# Side-chain edits at a nanobody interface with a Rhizoctonia solani protein

The target is a DRBM domain-containing protein from Rhizoctonia solani, possibly represented here by a single domain.

Target sequence: MSRQPDPVMTLNNILQRQGRTNALLWKETSVGPAHDPTWTVTAFIDRVEYGYGTCPRKMDARQEAARKVIFLTWLFRL

Starting nanobody (VHH): EVQLVESGGGLVQAGGSLRLSCVASGIISGSNILAWYRQPPGNERDWVATIFRERTKYADSVKGRFTVSRDNAKNTLYLQMNSLEPEDTATYYCWDYNNKIWGQGTLVTVSS

Here is the predicted structure of the unmutated complex.
């Protein structure tokens, strides 16, 4: 059982505090058969790709992408 | 499938310079978050530097002495190390945060 906050919610909160809620966009793509897909979810900030996740489940891929963007906002004070 | 191979390590006297390379067998485009870490003998792996696109960040212990860079045409990440000190002795690893893969490491030994 995880005590970590939802990465997608955390990213949205960071952007909201910066007044940048409209800066975040998601792109979702899948490959493979419908019963066994591989999802890639990519996060863009102001049209620049900042992170992606690749997972069998779309929400897991989105969470992975969000974690990478949060790391970048923290490291580079975006 | 991505593999990372570091090179350029060796023995150098204090005050000297070395340039490390990390060559990728797969795509390491500008959207990848790439980093250098180092593991001093008998110690844990420590962060050294990160590069994302044109942005770089350094650990305080190496700031001003080390420069991380990349050459997209050669699929290569570099670490230029100047003014080396004995405390810089470590195995240096490159890390691709997006693919979650480490290189095998290259040993740097700085003698006094």
């Amino acid at each position: 059982m995880s005590r970590q906050p939802d990465p997608v919610m955390t990213l949205n909160n960071i952007l909201q505090r910066q007044g940048r809620t409209n800066a975040l966009l998601w792109k979702e793509t899948s490959v493979g058969p419908a019963h066994d897909p591989t999802w890639t979810v990519t996060a863009f900030i102001d049209r620049v790709e900042y992170g992606y996740g690749t997972c069998p489940r779309k929400m897991d891929a989105r969470q992975e992408a969000a974690r990478k963007v949060i790391f970048l906002t923290w490291l580079f004070r975006l | 499938e991505v593999q990372l191979v570091e090179s350029g390590g060796g023995l150098v006297q204090a005050g000297g310079s070395l340039r490390l390379s990390c060559v990728a067998s797969g795509i390491i485009s500008g959207s990848n978050i790439l980093a250098w870490y180092r593991q001093p003998p008998g110690n844990e792996r420590d962060w050294v530097a990160t590069i994302f696109r044109e942005r770089t960040k350094y650990a305080d212990s190496v700031k001003g002495r080390f420069t991380v860079s990349r050459d997209n045409a050669k699929n290569t990440l570099y670490l230029q190390m100047n003014s080396l000190e004995p405390e810089d002795t470590a195995t240096y690893y490159c890390w691709d945060y997006n693919n979650k893969i480490w290189g095998q490491g290259t040993l740097v030994t700085v003698s006094s």

The site combines a helical face, which carries Lys68, Phe71, Leu72, Leu75 and Phe76, with the adjacent Leu78 and a strand bearing Val48, Glu49, Tyr50 and Tyr52. Numbering is sequential along each chain and follows no antibody scheme.

All structures and binding effects are computed, not measured. Each step edits the incumbent, the best nanobody so far, and is compared with it.

## The helical face and its rim

Step 1 changes isoleucine 33 to leucine in CDR1 and tyrosine 97 to glycine in CDR3, and computed binding goes down. The original residues both rest against target Phe71, with Ile33 also reaching Leu72. The variant has no reliable pose. Losing an aromatic ring and reshaping its neighbor plausibly uncovers this hydrophobic patch.

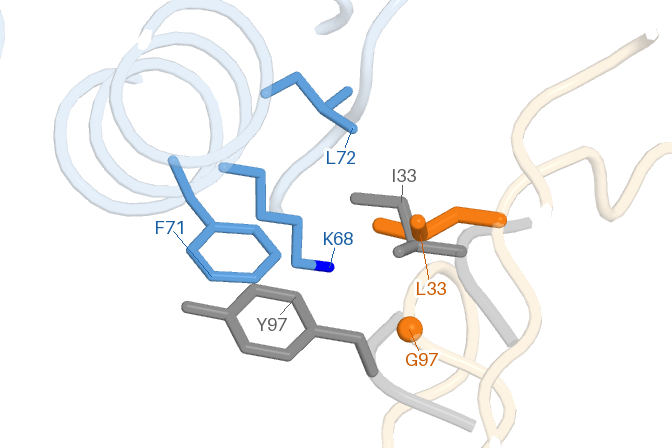
Isoleucine 33 to leucine and tyrosine 97 to glycine near target Lys68, Phe71 and Leu72, with old side chains gray, new ones orange and target residues blue. Each close-up shows one of several predicted models, with close polar atoms joined by dashes; the description keeps to bonds found in a majority of the models.

In step 2, phenylalanine 52 to tryptophan in CDR2 sends computed binding up. The larger ring keeps the contacts with target Tyr50, Leu72 and Phe76 and extends to Leu78, probably burying more nonpolar surface. Trp52 joins the incumbent.

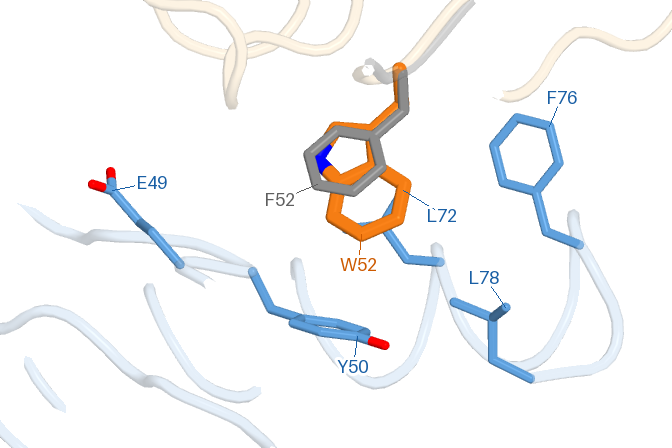
Phenylalanine 52 to tryptophan beside target Tyr50, Leu72, Phe76 and Leu78.

Step 3 combines serine 31 to tyrosine in CDR1 with tryptophan 52 to leucine. Computed binding goes down sharply, and no dependable complex emerges. Ser31 hydrogen-bonds to target Glu49, where a bulky ring may not fit, and leucine offers the hydrophobic patch less surface than tryptophan. Either edit could be responsible.

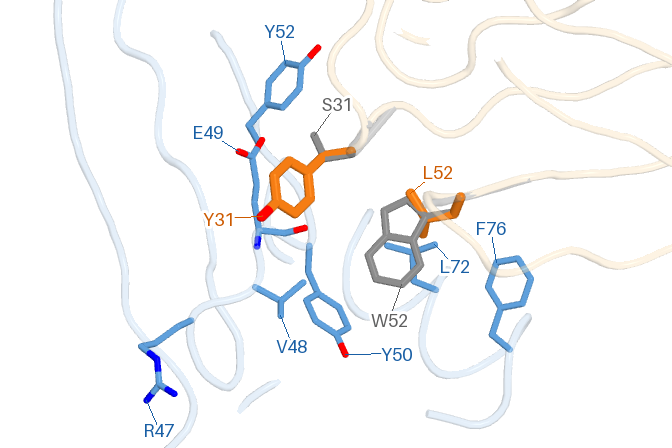
Serine 31 to tyrosine and tryptophan 52 to leucine, overlaid on the earlier pose near target Glu49, Tyr50, Leu72 and Phe76.

## CDR3 and its neighbors

Step 4, threonine 56 to leucine in CDR2 with asparagine 98 to methionine in CDR3, leaves computed binding essentially level. Position 56 only grazes target Phe76 either way. Met98 keeps the contact with target Tyr52, adds Gly51 and makes a backbone hydrogen bond to Lys68. Binder Thr50 gains target Phe76, but Ser31 loses its hydrogen bond to Glu49, so the changes may cancel. The incumbent stays.

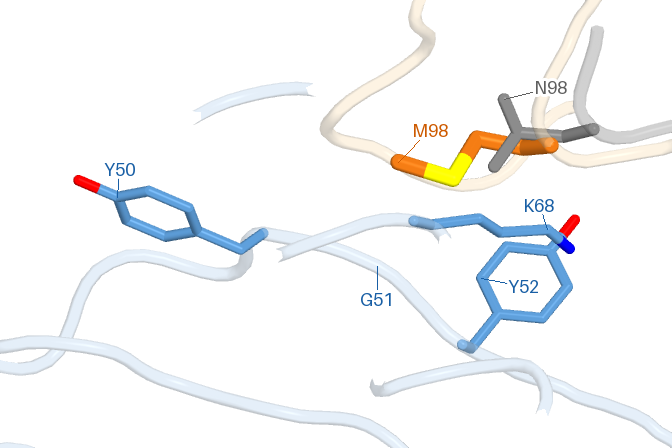
Asparagine 98 to methionine near target Gly51, Tyr52 and Lys68.

With lysine 100 to leucine in CDR3, step 5, computed binding goes up. The lysine brushes target Glu64 and the leucine brushes Lys68, which explains little. Elsewhere, binder Asn32 and Asn99 gain hydrogen bonds to target Tyr52, and Ile33 reaches target Lys68. Removing a positive charge near Lys68 may help the loops settle. Leu100 is carried forward.

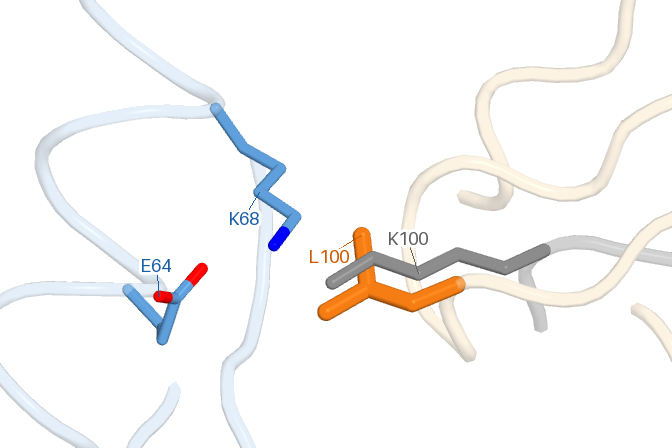
Lysine 100 to leucine near target Glu64 and Lys68.

Step 6 changes isoleucine 28 to threonine in CDR1 and tyrosine 97 to glutamate, and computed binding goes down steeply. Position 28 has no lasting contact in either form. Tyr97 lies against target Lys68 and Phe71, whereas Glu97 keeps only Lys68, which points to the lost aromatic packing.

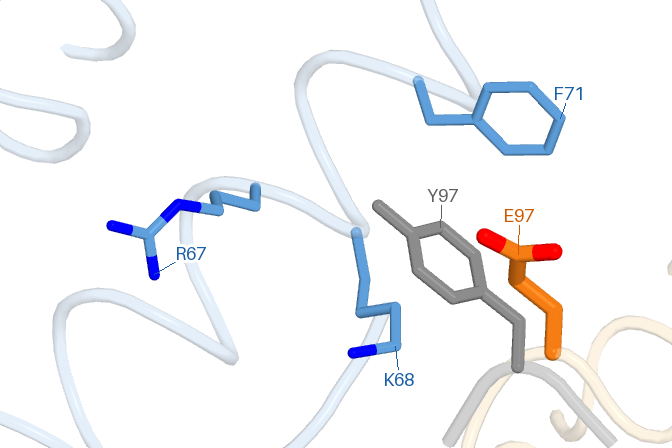
Tyrosine 97 to glutamate near target Lys68 and Phe71.

## The strand and the loops facing it

Step 7 pairs arginine 53 to leucine in CDR2 with asparagine 98 to tyrosine. Computed binding goes far down, leaving no credible pose. Arg53 touches target Val48 and hydrogen-bonds to the Glu49 backbone, a bond that a leucine side chain cannot make. Tyr98 may also crowd target Tyr52, where the asparagine sits.

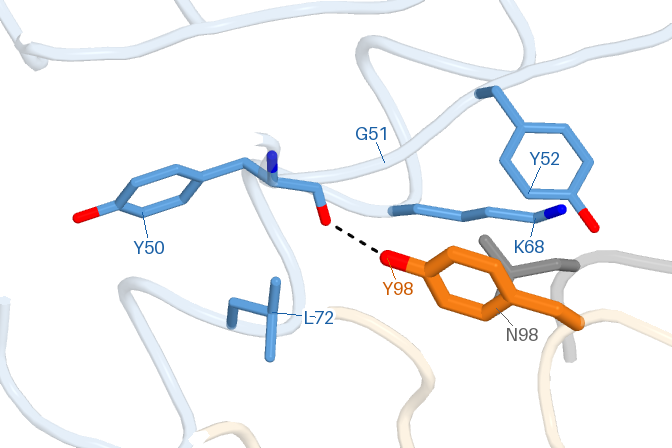
Asparagine 98 to tyrosine near target Gly51, Tyr52 and Lys68.

In step 8, isoleucine 28 to threonine and asparagine 99 to glutamine in CDR3 take computed binding up. The contacts do not explain this: Thr28 makes no stable contact, and Gln99 trades a hydrogen bond to target Tyr52 for a faint touch. Both edits enter the incumbent. Tolerance of Thr28 here further implicates Glu97 in step 6.

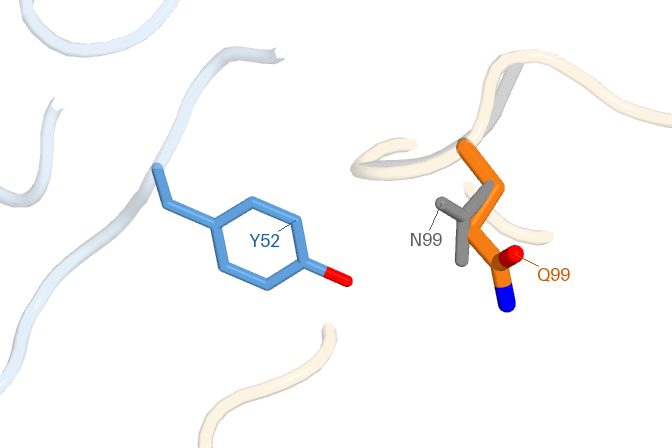
Asparagine 99 to glutamine beside target Tyr52.

Step 9 makes the edits serine 31 to tyrosine and asparagine 98 to leucine, and computed binding goes down markedly. The pose is too uncertain to interpret. The original small polar residues meet target Glu49 and Tyr52, respectively, and a rigid ring or branched side chain may fit there poorly.

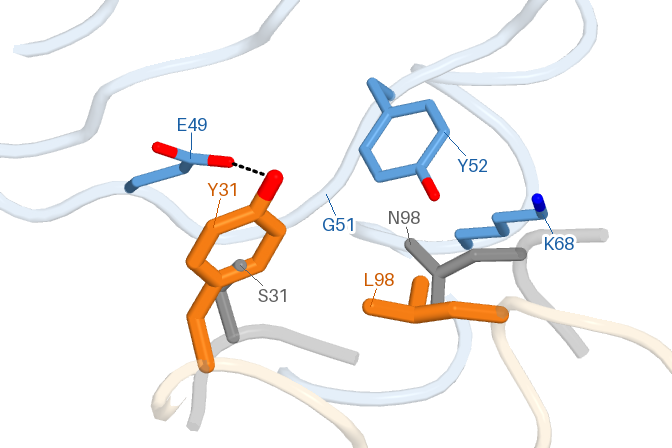
Serine 31 to tyrosine and asparagine 98 to leucine near target Glu49, Tyr52 and Lys68.

For step 10, asparagine 32 to lysine in CDR1 accompanies asparagine 98 to leucine. Computed binding goes down heavily, again without a trustworthy pose. Both asparagines lie against target Tyr52, and Asn32 hydrogen-bonds to it. A long, charged lysine may disrupt that arrangement, although Leu98 is also a suspect.

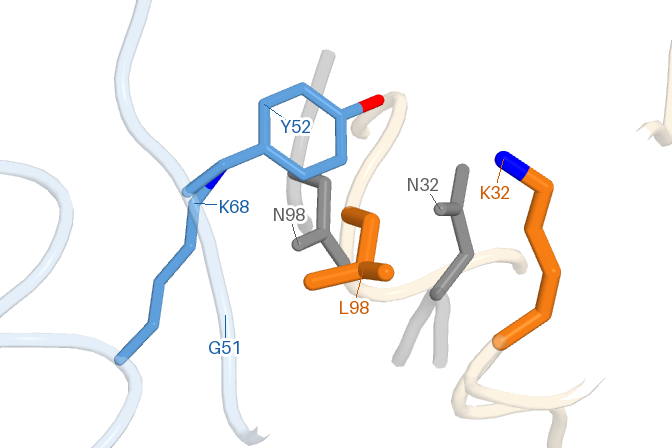
Asparagine 32 to lysine and asparagine 98 to leucine near target Tyr52 and Lys68.

Step 11 changes asparagine 32 to aspartate and asparagine 98 to aspartate, and computed binding goes down a long way. Asp98 forms a salt bridge with target Lys68, but both positions lose target Tyr52. Binder Ser31 also leaves target Glu49, and Ile33 leaves Lys68. The salt bridge and a new hydrogen bond from the binder's Gly30 backbone to target Tyr52 apparently fail to compensate.

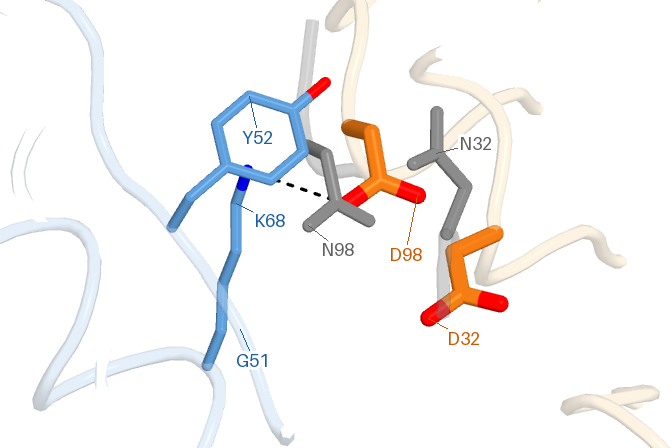
Asparagines 32 and 98 to aspartate near target Tyr52 and Lys68.

Under step 12, asparagine 32 to aspartate with arginine 53 to glycine, computed binding goes down sharply. No reliable pose remains. The edits probably weaken the hold along the strand, at target Tyr52 for position 32 and at Val48 and Glu49 for position 53.

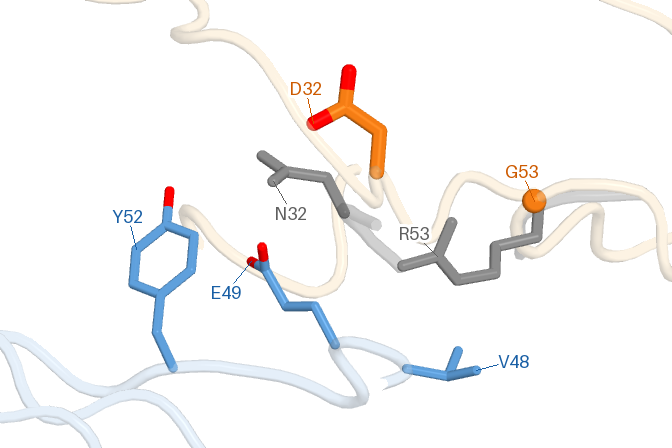
Asparagine 32 to aspartate and arginine 53 to glycine near target Val48, Glu49 and Tyr52.

## Across the strand and helix

Step 13 introduces threonine 50 to lysine and arginine 53 to asparagine, both in CDR2. Computed binding goes down steeply, and the complex cannot be placed with confidence. Thr50 rests on target Leu75, a nonpolar setting where a charge is likely costly. Asn53 may be too short to reach the target's Glu49 backbone.

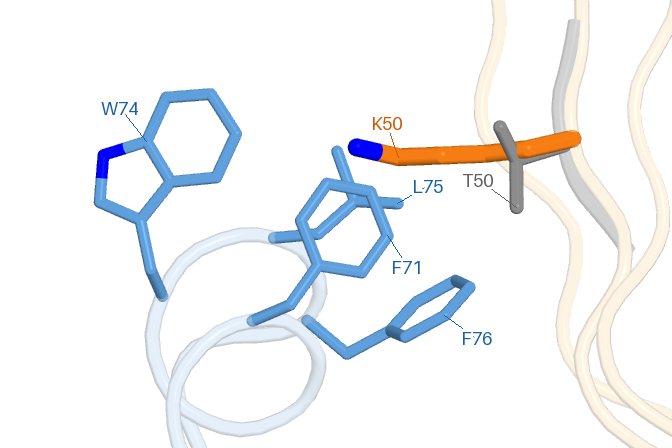
Threonine 50 to lysine, overlaid on the earlier pose near target Phe71, Leu75 and Phe76.

Step 14 changes serine 31 to arginine and threonine 50 to tyrosine, and computed binding goes up. Arg31 replaces the hydrogen bond to target Glu49 with a salt bridge and also lies against target Tyr52. Binder Tyr50 keeps target Leu75 and adds Phe71, while Arg53 loses Val48. Charge pairing and broader aromatic coverage could each contribute, and both edits are carried forward.

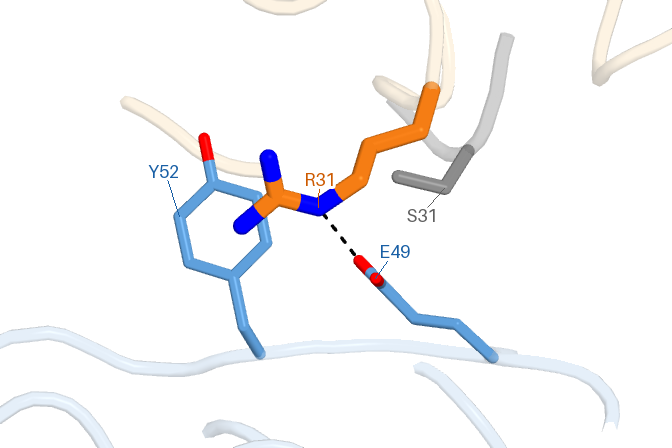
Serine 31 to arginine beside target Glu49 and Tyr52.

In step 15, asparagine 32 to isoleucine and tryptophan 52 to phenylalanine bring computed binding far down. Ile32 loses target Tyr52, and Phe52 gives up Leu78. Binder Arg31 also loses target Tyr52, and Ile33 loses Lys68 and Phe71. Although Arg53 regains target Val48 and the Asn98 backbone bonds to Lys68, CDR1 appears to loosen.

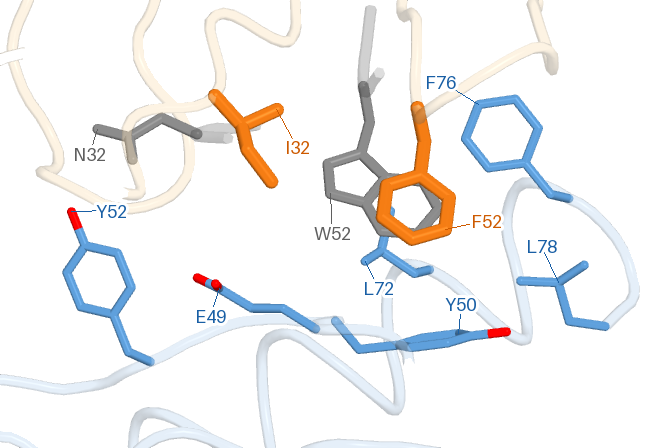
Asparagine 32 to isoleucine and tryptophan 52 to phenylalanine near target Tyr50, Tyr52, Phe76 and Leu78.

Step 16 tests isoleucine 33 to threonine with tyrosine 97 to histidine. Computed binding goes down. Thr33 keeps target Leu72 but loses Lys68 and Phe71, while His97 keeps only Phe71. Binder Arg31 loses target Tyr52, and Arg53 and Asn98 make the same gains as in step 15. The smaller, more polar pair probably covers the helix less well.

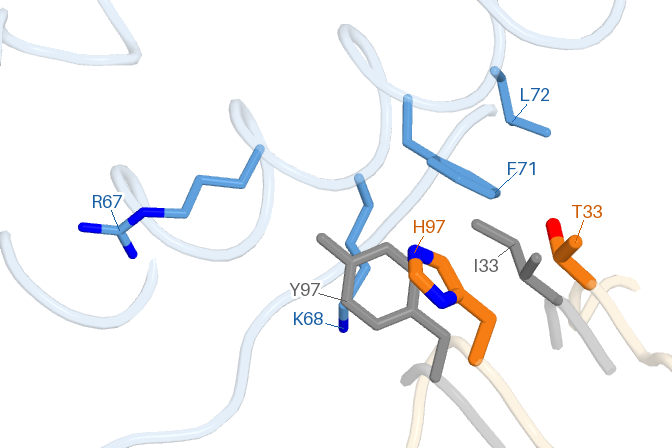
Isoleucine 33 to threonine and tyrosine 97 to histidine near target Lys68, Phe71 and Leu72.

With tyrosine 97 to glutamate alone, in step 17, computed binding goes down. Glu97 still touches target Lys68 and Phe71, so the partners are unchanged. A carboxylate is presumably a poorer match for Phe71 than an aromatic ring.

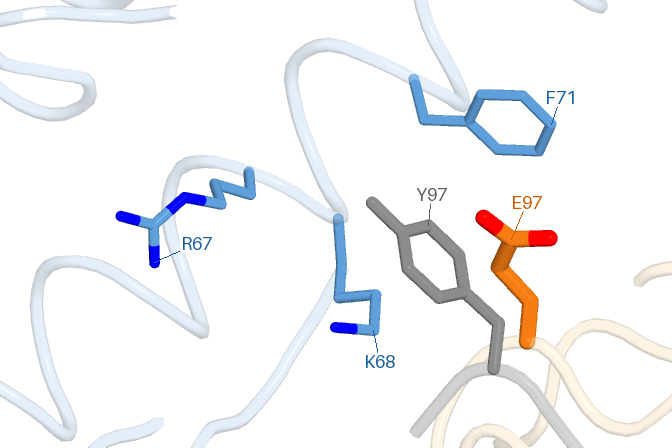
Tyrosine 97 to glutamate beside target Lys68 and Phe71.

## The complete interface

The best design is the incumbent from step 14, carrying Thr28, Arg31, Tyr50, Trp52, Gln99 and Leu100. Its interface is confidently predicted, and its computed binding is far above that of the start.

Final sequence: EVQLVESGGGLVQAGGSLRLSCVASGITSGRNILAWYRQPPGNERDWVAYIWRERTKYADSVKGRFTVSRDNAKNTLYLQMNSLEPEDTATYYCWDYNQLIWGQGTLVTVSS

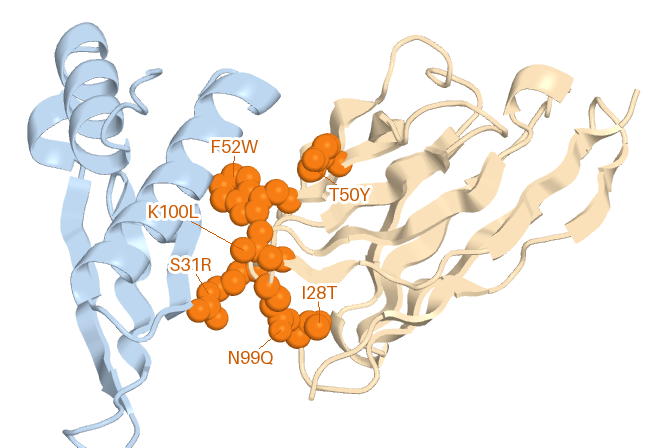
The final complex, with the target pale blue, the binder pale orange and side chains that differ from the start as orange spheres.

On the helical face, the predictions favor broad nonpolar coverage. Binder Trp52 spans target Tyr50, Leu72, Phe76 and Leu78, while binder Ile33, Tyr50 and Tyr97 gather around target Phe71. Binder Arg55 and Lys57, never edited, flank target Phe76. At the periphery, leucine is preferred to lysine at binder position 100.

Along the strand, they favor polar partners: binder Arg31 for the charge of target Glu49, Arg53 for its backbone, and neutral Asn32 and Asn98 against target Tyr52. Methionine also appears tolerated at 98.

The predictions disfavor glutamate at binder position 97 and a smaller side chain at 52. They also weigh against replacing Asn32, Ile33 or Arg53, and against tyrosine at 31, lysine at 50, and leucine, tyrosine or aspartate at 98, although those edits appear only in pairs and their individual costs remain uncertain.